Substitutions in a nanobody against a tetratricopeptide repeat protein from Hahella

The target, a Hahella protein containing tetratricopeptide repeats, has the sequence: MNKRVTLKSVGALRRLRGIAALCALLWAAATFGVEKDVDQQKVLAYVEKLSEIKSPQQALDYWRSLEPELGGTDGRYEYWLGKIYQDLQQNEAALQAFNQSVKLDPGNRWPYLKIAELGIQQGAYEAVESLMNKLINAYPDWYLAPLTLAQSYYASGRYDDAVKAVTTSLKIELTLEGYVLLSKAALETKDYLTVVQAGVTAQESDPQLQQDPELSERIVQALIGMERRDKAAVYLDGQKSALPAETIRALQEKYGLK

The starting binder is a 126-residue nanobody: EVQLVESGGGLVQPGGSLRLSCAASGRASRIYGMAWYRQAPGKGRELVAGIRYGGRTKYADSVKGRFTISRDNAKNTLYLQMNSLRPEDTAVYYCVAASYDGSFDPEELEYGEIYWGQGTLVTVSS

The site spans several target helices and adjoining loops. The binder's CDR3 lies across a surface that mixes basic target residues (R76, R109) with nonpolar and aromatic ones (L44, Y79, W80, W110), while CDR1 and CDR2 sit near target E173 to E177. Numbering is sequential along each chain and follows no antibody scheme. All structures and binding outcomes here are computed, not measured.

Round 1 applies R56H/D101L/S103F/E110I to the starting design, the initial running best. Binder D101 forms a salt bridge with target K114, and binder E110 pairs with target K36 and R76, while binder R56 and S103 only graze the surface. In the prediction, the set seems to hurt binding. The variant has no reliable pose, so the loss cannot be traced to any one substitution.

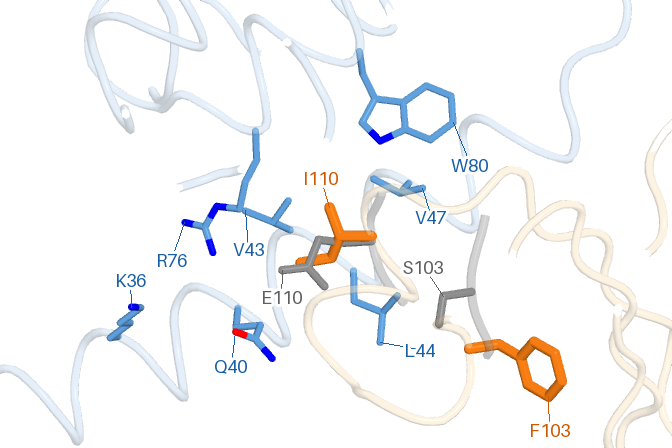
E110I and S103F near target K36, Q40 and R76, with old side chains in gray, new ones in orange and target residues in blue. The close-ups each come from a single predicted structure, whose polar contacts are dashed; the text goes by what most predictions agree on, which may be fewer bonds.

Round 2 tries Y53E/D101Y/L109T/G112V. In CDR2, Y53 rests on target L174, T175 and D206; in CDR3, D101 pairs with target K114, L109 meets target L44, and G112 brushes target W80. Carrying these substitutions, the binder is predicted to bind far less well than the running best. Its placement is uncertain. Putting polar side chains against target leucines may contribute, though no substitution is isolated.

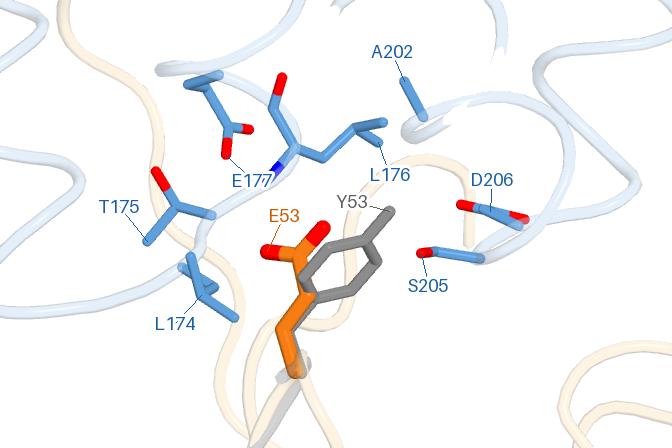
Y53E, superposed on the earlier pose, with target L174, T175 and D206.

Round 3 makes L109F alone, at the CDR3 leucine that contacts target L44. Upon this substitution, the complex is expected to form much less readily. No dependable pose emerges. Both side chains are hydrophobic, so the likely difficulty is the size and shape of the rigid ring.

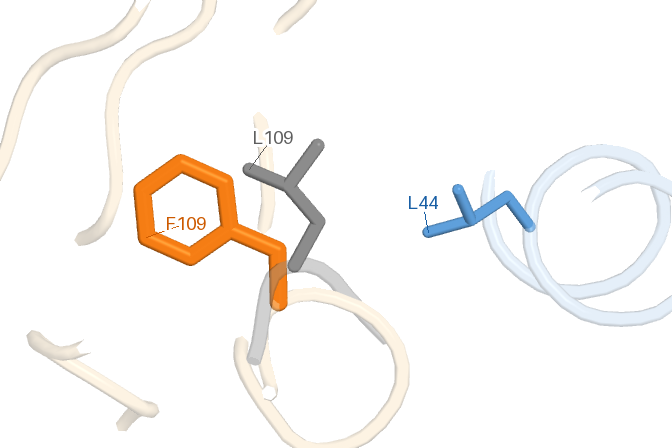
L109F with target L44.

Round 4 combines Y53M/Y100V/Y111I/E113Y. Binder Y53 lies against target L174 and T175, Y100 against target L144, L147 and E177, and Y111 against target R76, Y79, N108 and W110; E113 skims target W80 and K83. The combination is computed to be strongly unfavorable. Removing the tyrosine rings may cost packing, but there is no settled pose to show which matters.

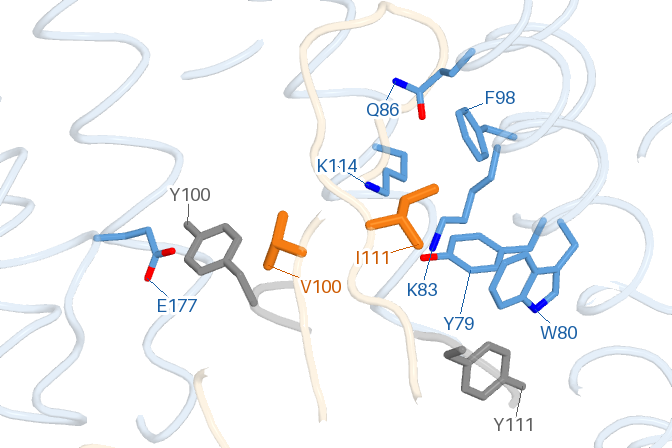
Y111I and Y100V, superposed on the earlier pose, with target Y79, W80, K114 and E177.

Round 5 takes Y111I by itself, replacing the CDR3 ring that sits among target R76, Y79, N108 and W110. The model expects binding to fall sharply. It cannot place the variant with confidence. A short, branched side chain probably cannot reproduce the broad face that tyrosine offers to arginine and aromatic neighbors.

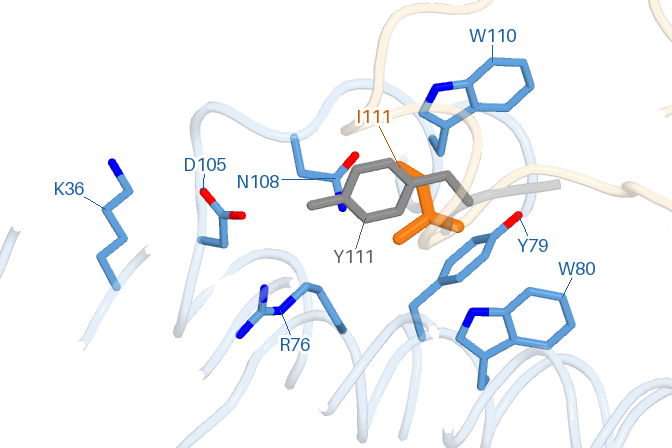
Y111I with target R76, Y79, N108 and W110.

Round 6 introduces G102I/E108Y/L109F/E110W, all in CDR3. Binder G102 grazes target W110, E108 pairs with target R109, L109 contacts target L44, and E110 pairs with target K36 and R76. As modelled, the set seems to hurt binding badly. The new contacts are unresolved. L109F is damaging alone and could account for the loss, which leaves the other substitutions hard to judge.

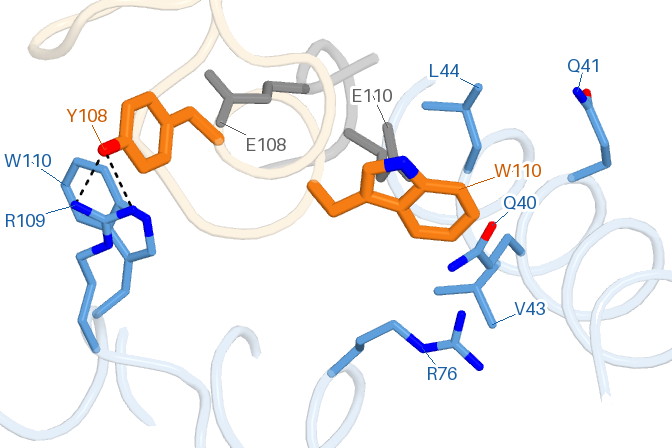
E110W and E108Y with target Q40, R76, R109 and W110.

Round 7 tests Y111R, at the tyrosine lodged beside target R76, Y79 and W110. With arginine there, predicted binding is greatly impaired relative to the running best. No trustworthy pose results. Arginine has a flat end group, but it lacks the aromatic ring and would bring positive charge close to target R76, either of which could be costly.

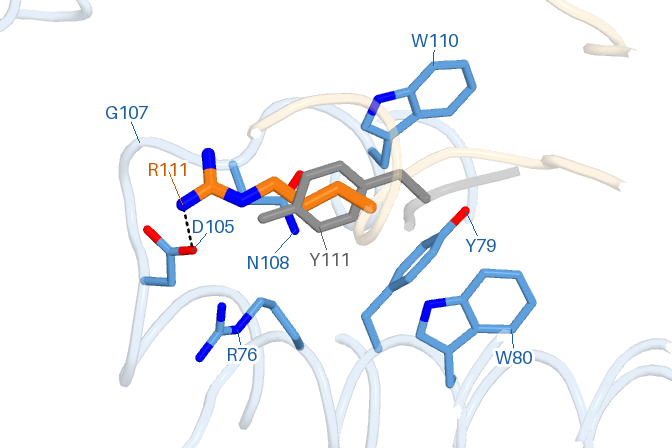
Y111R with target R76, Y79, D105 and W110.

Round 8 applies G54W/G102Y/E110L/Y111L. Binder G54, in CDR2, has no lasting contact, G102 brushes target W110, and E110 and Y111 both engage target R76. After these substitutions, the complex is predicted to form less readily. Its geometry is uncertain. The loss fits a need for tyrosine at binder position 111, but the contacts do not explain why it is milder than with Y111I or Y111R alone.

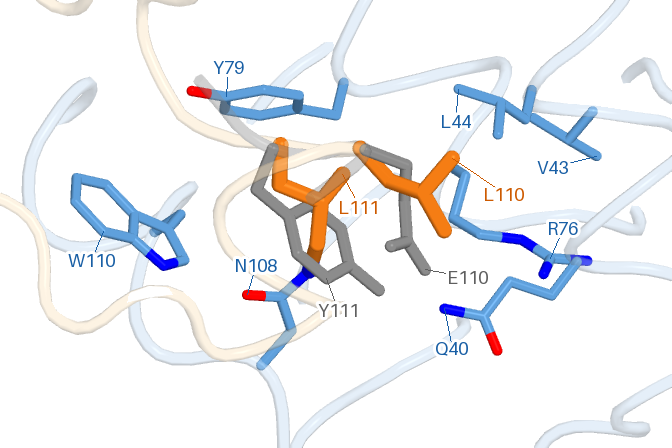
E110L and Y111L with target Q40, R76, Y79 and W110.

Round 9 makes E110A. This CDR3 glutamate forms salt bridges with target K36 and R76, hydrogen-bonds to target Q40 and lies against target V43. The substitution has about no computed effect, and the starting design remains the running best. Alanine still touches target R76 and keeps the backbone hydrogen bond to target W80, while binder S103 and E108 gain contacts with target W110. The salt bridges thus appear dispensable, perhaps because pairing charges scarcely repays the cost of removing their water.

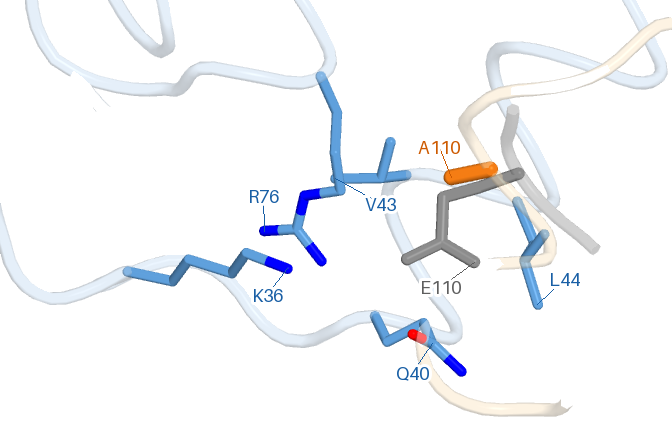
E110A with target K36, Q40, V43 and R76.

Round 10 tries Y53W, at the CDR2 tyrosine resting on target L174, T175 and D206. For this substitution, the model expects binding to rise, and the variant becomes the running best. Tryptophan keeps target L174 and T175 and exchanges D206 for L176, Y179 and S205; elsewhere, binder E108 gains a hydrogen bond to target W110. The larger ring probably covers more of this partly hydrophobic patch.

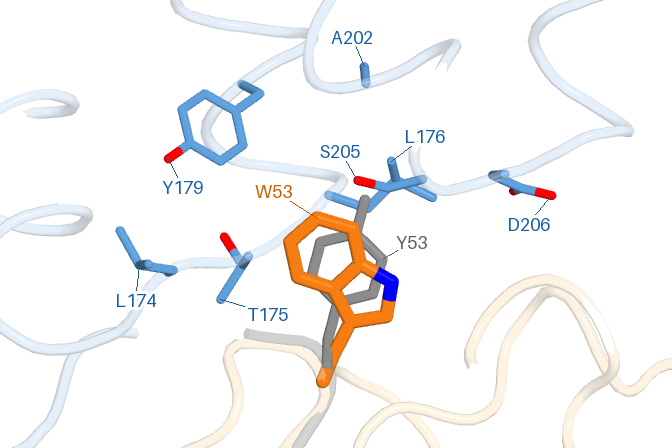
Y53W with target L174, T175, L176, Y179 and S205.

Round 11 adds G102M to the Y53W design, at a CDR3 glycine in marginal contact with target W110. The substitution seems to hurt predicted binding. Methionine finds no stable partner and the binder shifts, gaining a salt bridge from its R52 to target E173 but losing the one from its D101 to target K114. The loop may depend on the small size or flexibility of glycine.

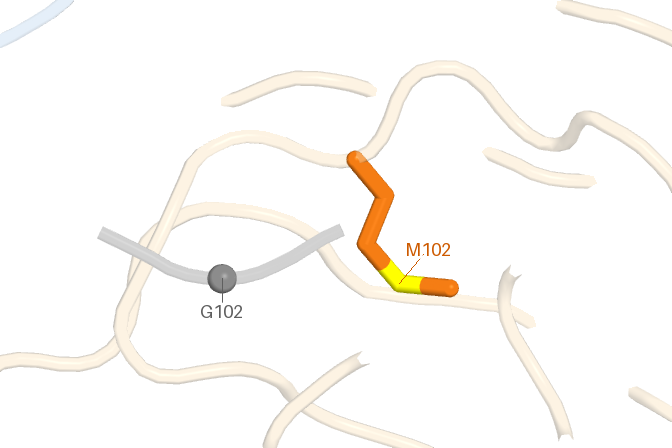
G102M, with the earlier binder superposed on the variant's pose.

Round 12 tests Y32R in CDR1. In the running best, this tyrosine lies against target Y143, E173 and T175 and hydrogen-bonds to E173. Upon substitution, the complex is expected to form far less readily. Arginine reaches target L176 and forms a salt bridge with target E177, but the pose moves, and binder Y100, D101 and E108 lose interactions with target E177, K114 and W110, respectively. The new charge pair plausibly comes at the expense of the fit of CDR3.

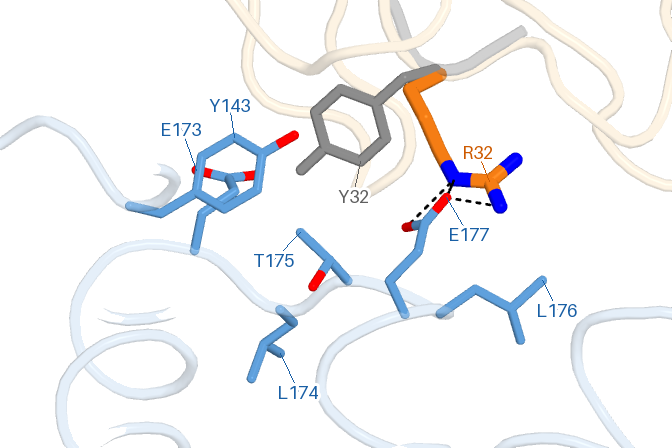
Y32R with target Y143, E173, L176 and E177.

Round 13 makes A28T, at a CDR1 alanine with no persistent target contact. The change is computed to be roughly neutral and is not kept. Threonine and the backbone of binder G26 hydrogen-bond to target Q208, while binder Y32 loses its packing against target T175. Hydrogen bonds at the rim probably gain little over bonds to water.

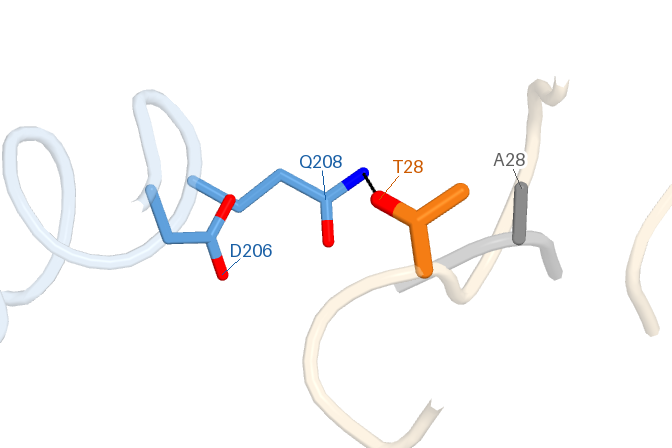
A28T with target D206 and Q208.

Round 14 applies E107H/E108I/Y111E/G112I in CDR3. The backbone of binder E107 bonds to target K36, E108 pairs with target R109, and G112 skims target V47 and W80. Binder Y111 keeps its packing and here hydrogen-bonds to target D105 and N108. The model expects binding to drop steeply with this set, and gives no reliable pose. Loss of the tyrosine is a likely contributor, given the single substitutions there, but the others may add to it.

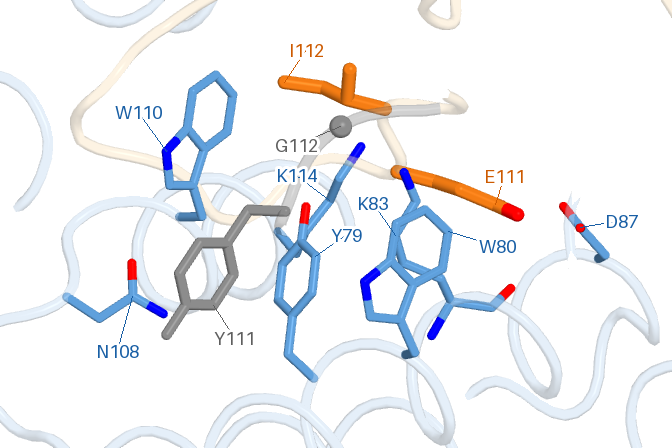
Y111E and G112I, superposed on the earlier pose, with target Y79, W80, N108 and W110.

Round 15 combines A28T/Y32N/Y100G/P106R. In CDR1, A28 has no lasting contact and Y32 lies against target Y143, E173 and T175; in CDR3, Y100 rests on target E177 and P106 grazes target Q40. In the prediction, the set seems to help binding greatly, and all four substitutions join Y53W in the running best.

Binder R106 forms a salt bridge with target D37 and lies against Q40, whereas binder T28, N32 and G100 touch the target only lightly. Binder G26, R52 and N73 gain contacts with target Q208, E173 and S205, respectively, and binder E1, D101 and E108 lose their salt bridges. Smaller residues at binder positions 32 and 100 may let the loops settle more closely, but no substitution can be credited individually.

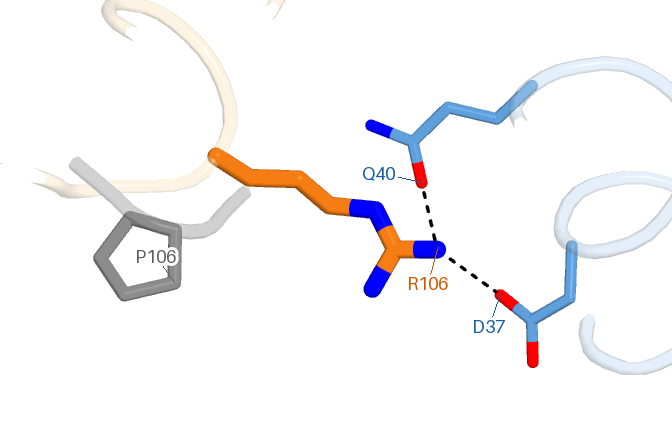
P106R with target D37 and Q40.

Round 16 tries G54Y, at a CDR2 glycine whose backbone now hydrogen-bonds to that of target L174. Carrying it, the binder is predicted to bind less well than the running best. Tyrosine spreads over target L174, T175, L176, Y179 and T201 and hydrogen-bonds to S205. Binder W53, however, gives up target L174, T175 and Y179 and picks up D206. The rings appear to compete for a patch that tryptophan fills better.

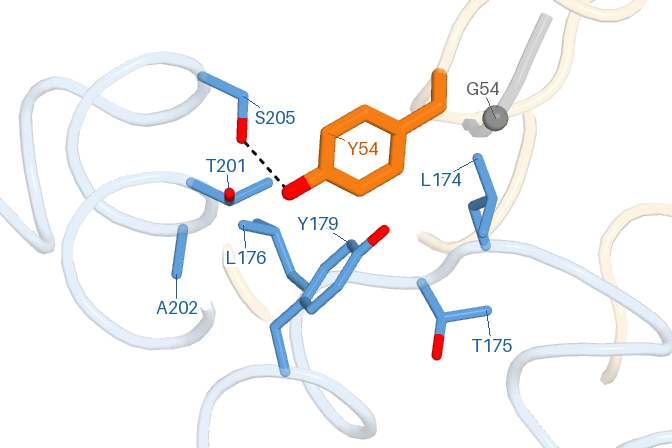
G54Y with target L174, T175, Y179 and S205.

Round 17 makes R106N, replacing the CDR3 arginine that pairs with target D37 and lies against Q40. The complex is expected to form about as readily, and the running best keeps arginine. Asparagine only brushes target Q40, so the salt bridge is unlikely to explain the gain in round 15. A benefit from removing the proline remains possible.

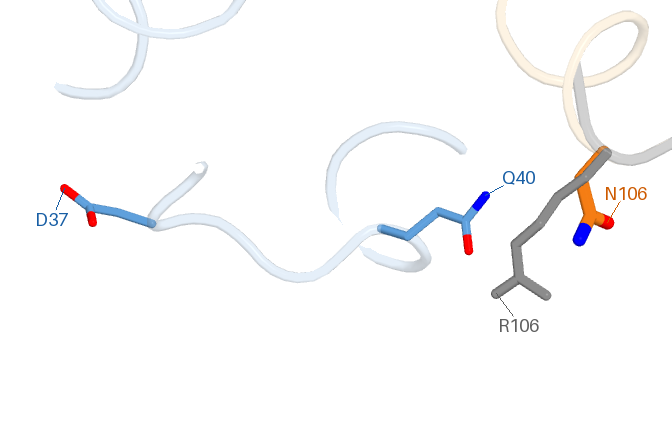
R106N with target D37 and Q40.

The best design overall carries A28T/Y32N/Y53W/Y100G/P106R, has a confidently modelled interface, and is predicted to bind far better than the start. Its sequence is: EVQLVESGGGLVQPGGSLRLSCAASGRTSRINGMAWYRQAPGKGRELVAGIRWGGRTKYADSVKGRFTISRDNAKNTLYLQMNSLRPEDTAVYYCVAASGDGSFDREELEYGEIYWGQGTLVTVSS

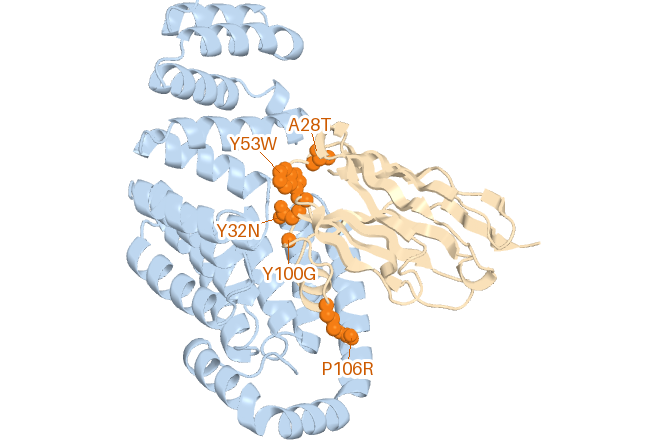
The whole final complex, with the target in pale blue, the binder in pale orange and side chains that differ from the start as orange spheres.

The predictions favor a binder anchored by aromatic residues in both CDR2 and CDR3: tryptophan at position 53, over target L174 to L176 and Y179, and tyrosine at 111, among target R76, Y79, N108 and W110. They also favor leucine at binder position 109, against target L44, and glycine at 54 and 102. Smaller residues at binder positions 32 and 100 are supported only as part of a combined change. Charge pairs surround these anchors, including binder R52 and R56 with target E173, and binder D105 and E107 with target R109, although the charges at binder positions 106 and 110 can each be removed at little predicted cost. On the binder, the predictions argue against replacing Y111, putting phenylalanine at 109 or arginine at 32, and adding bulk at 54 or 102, where a new side chain can displace contacts already in place.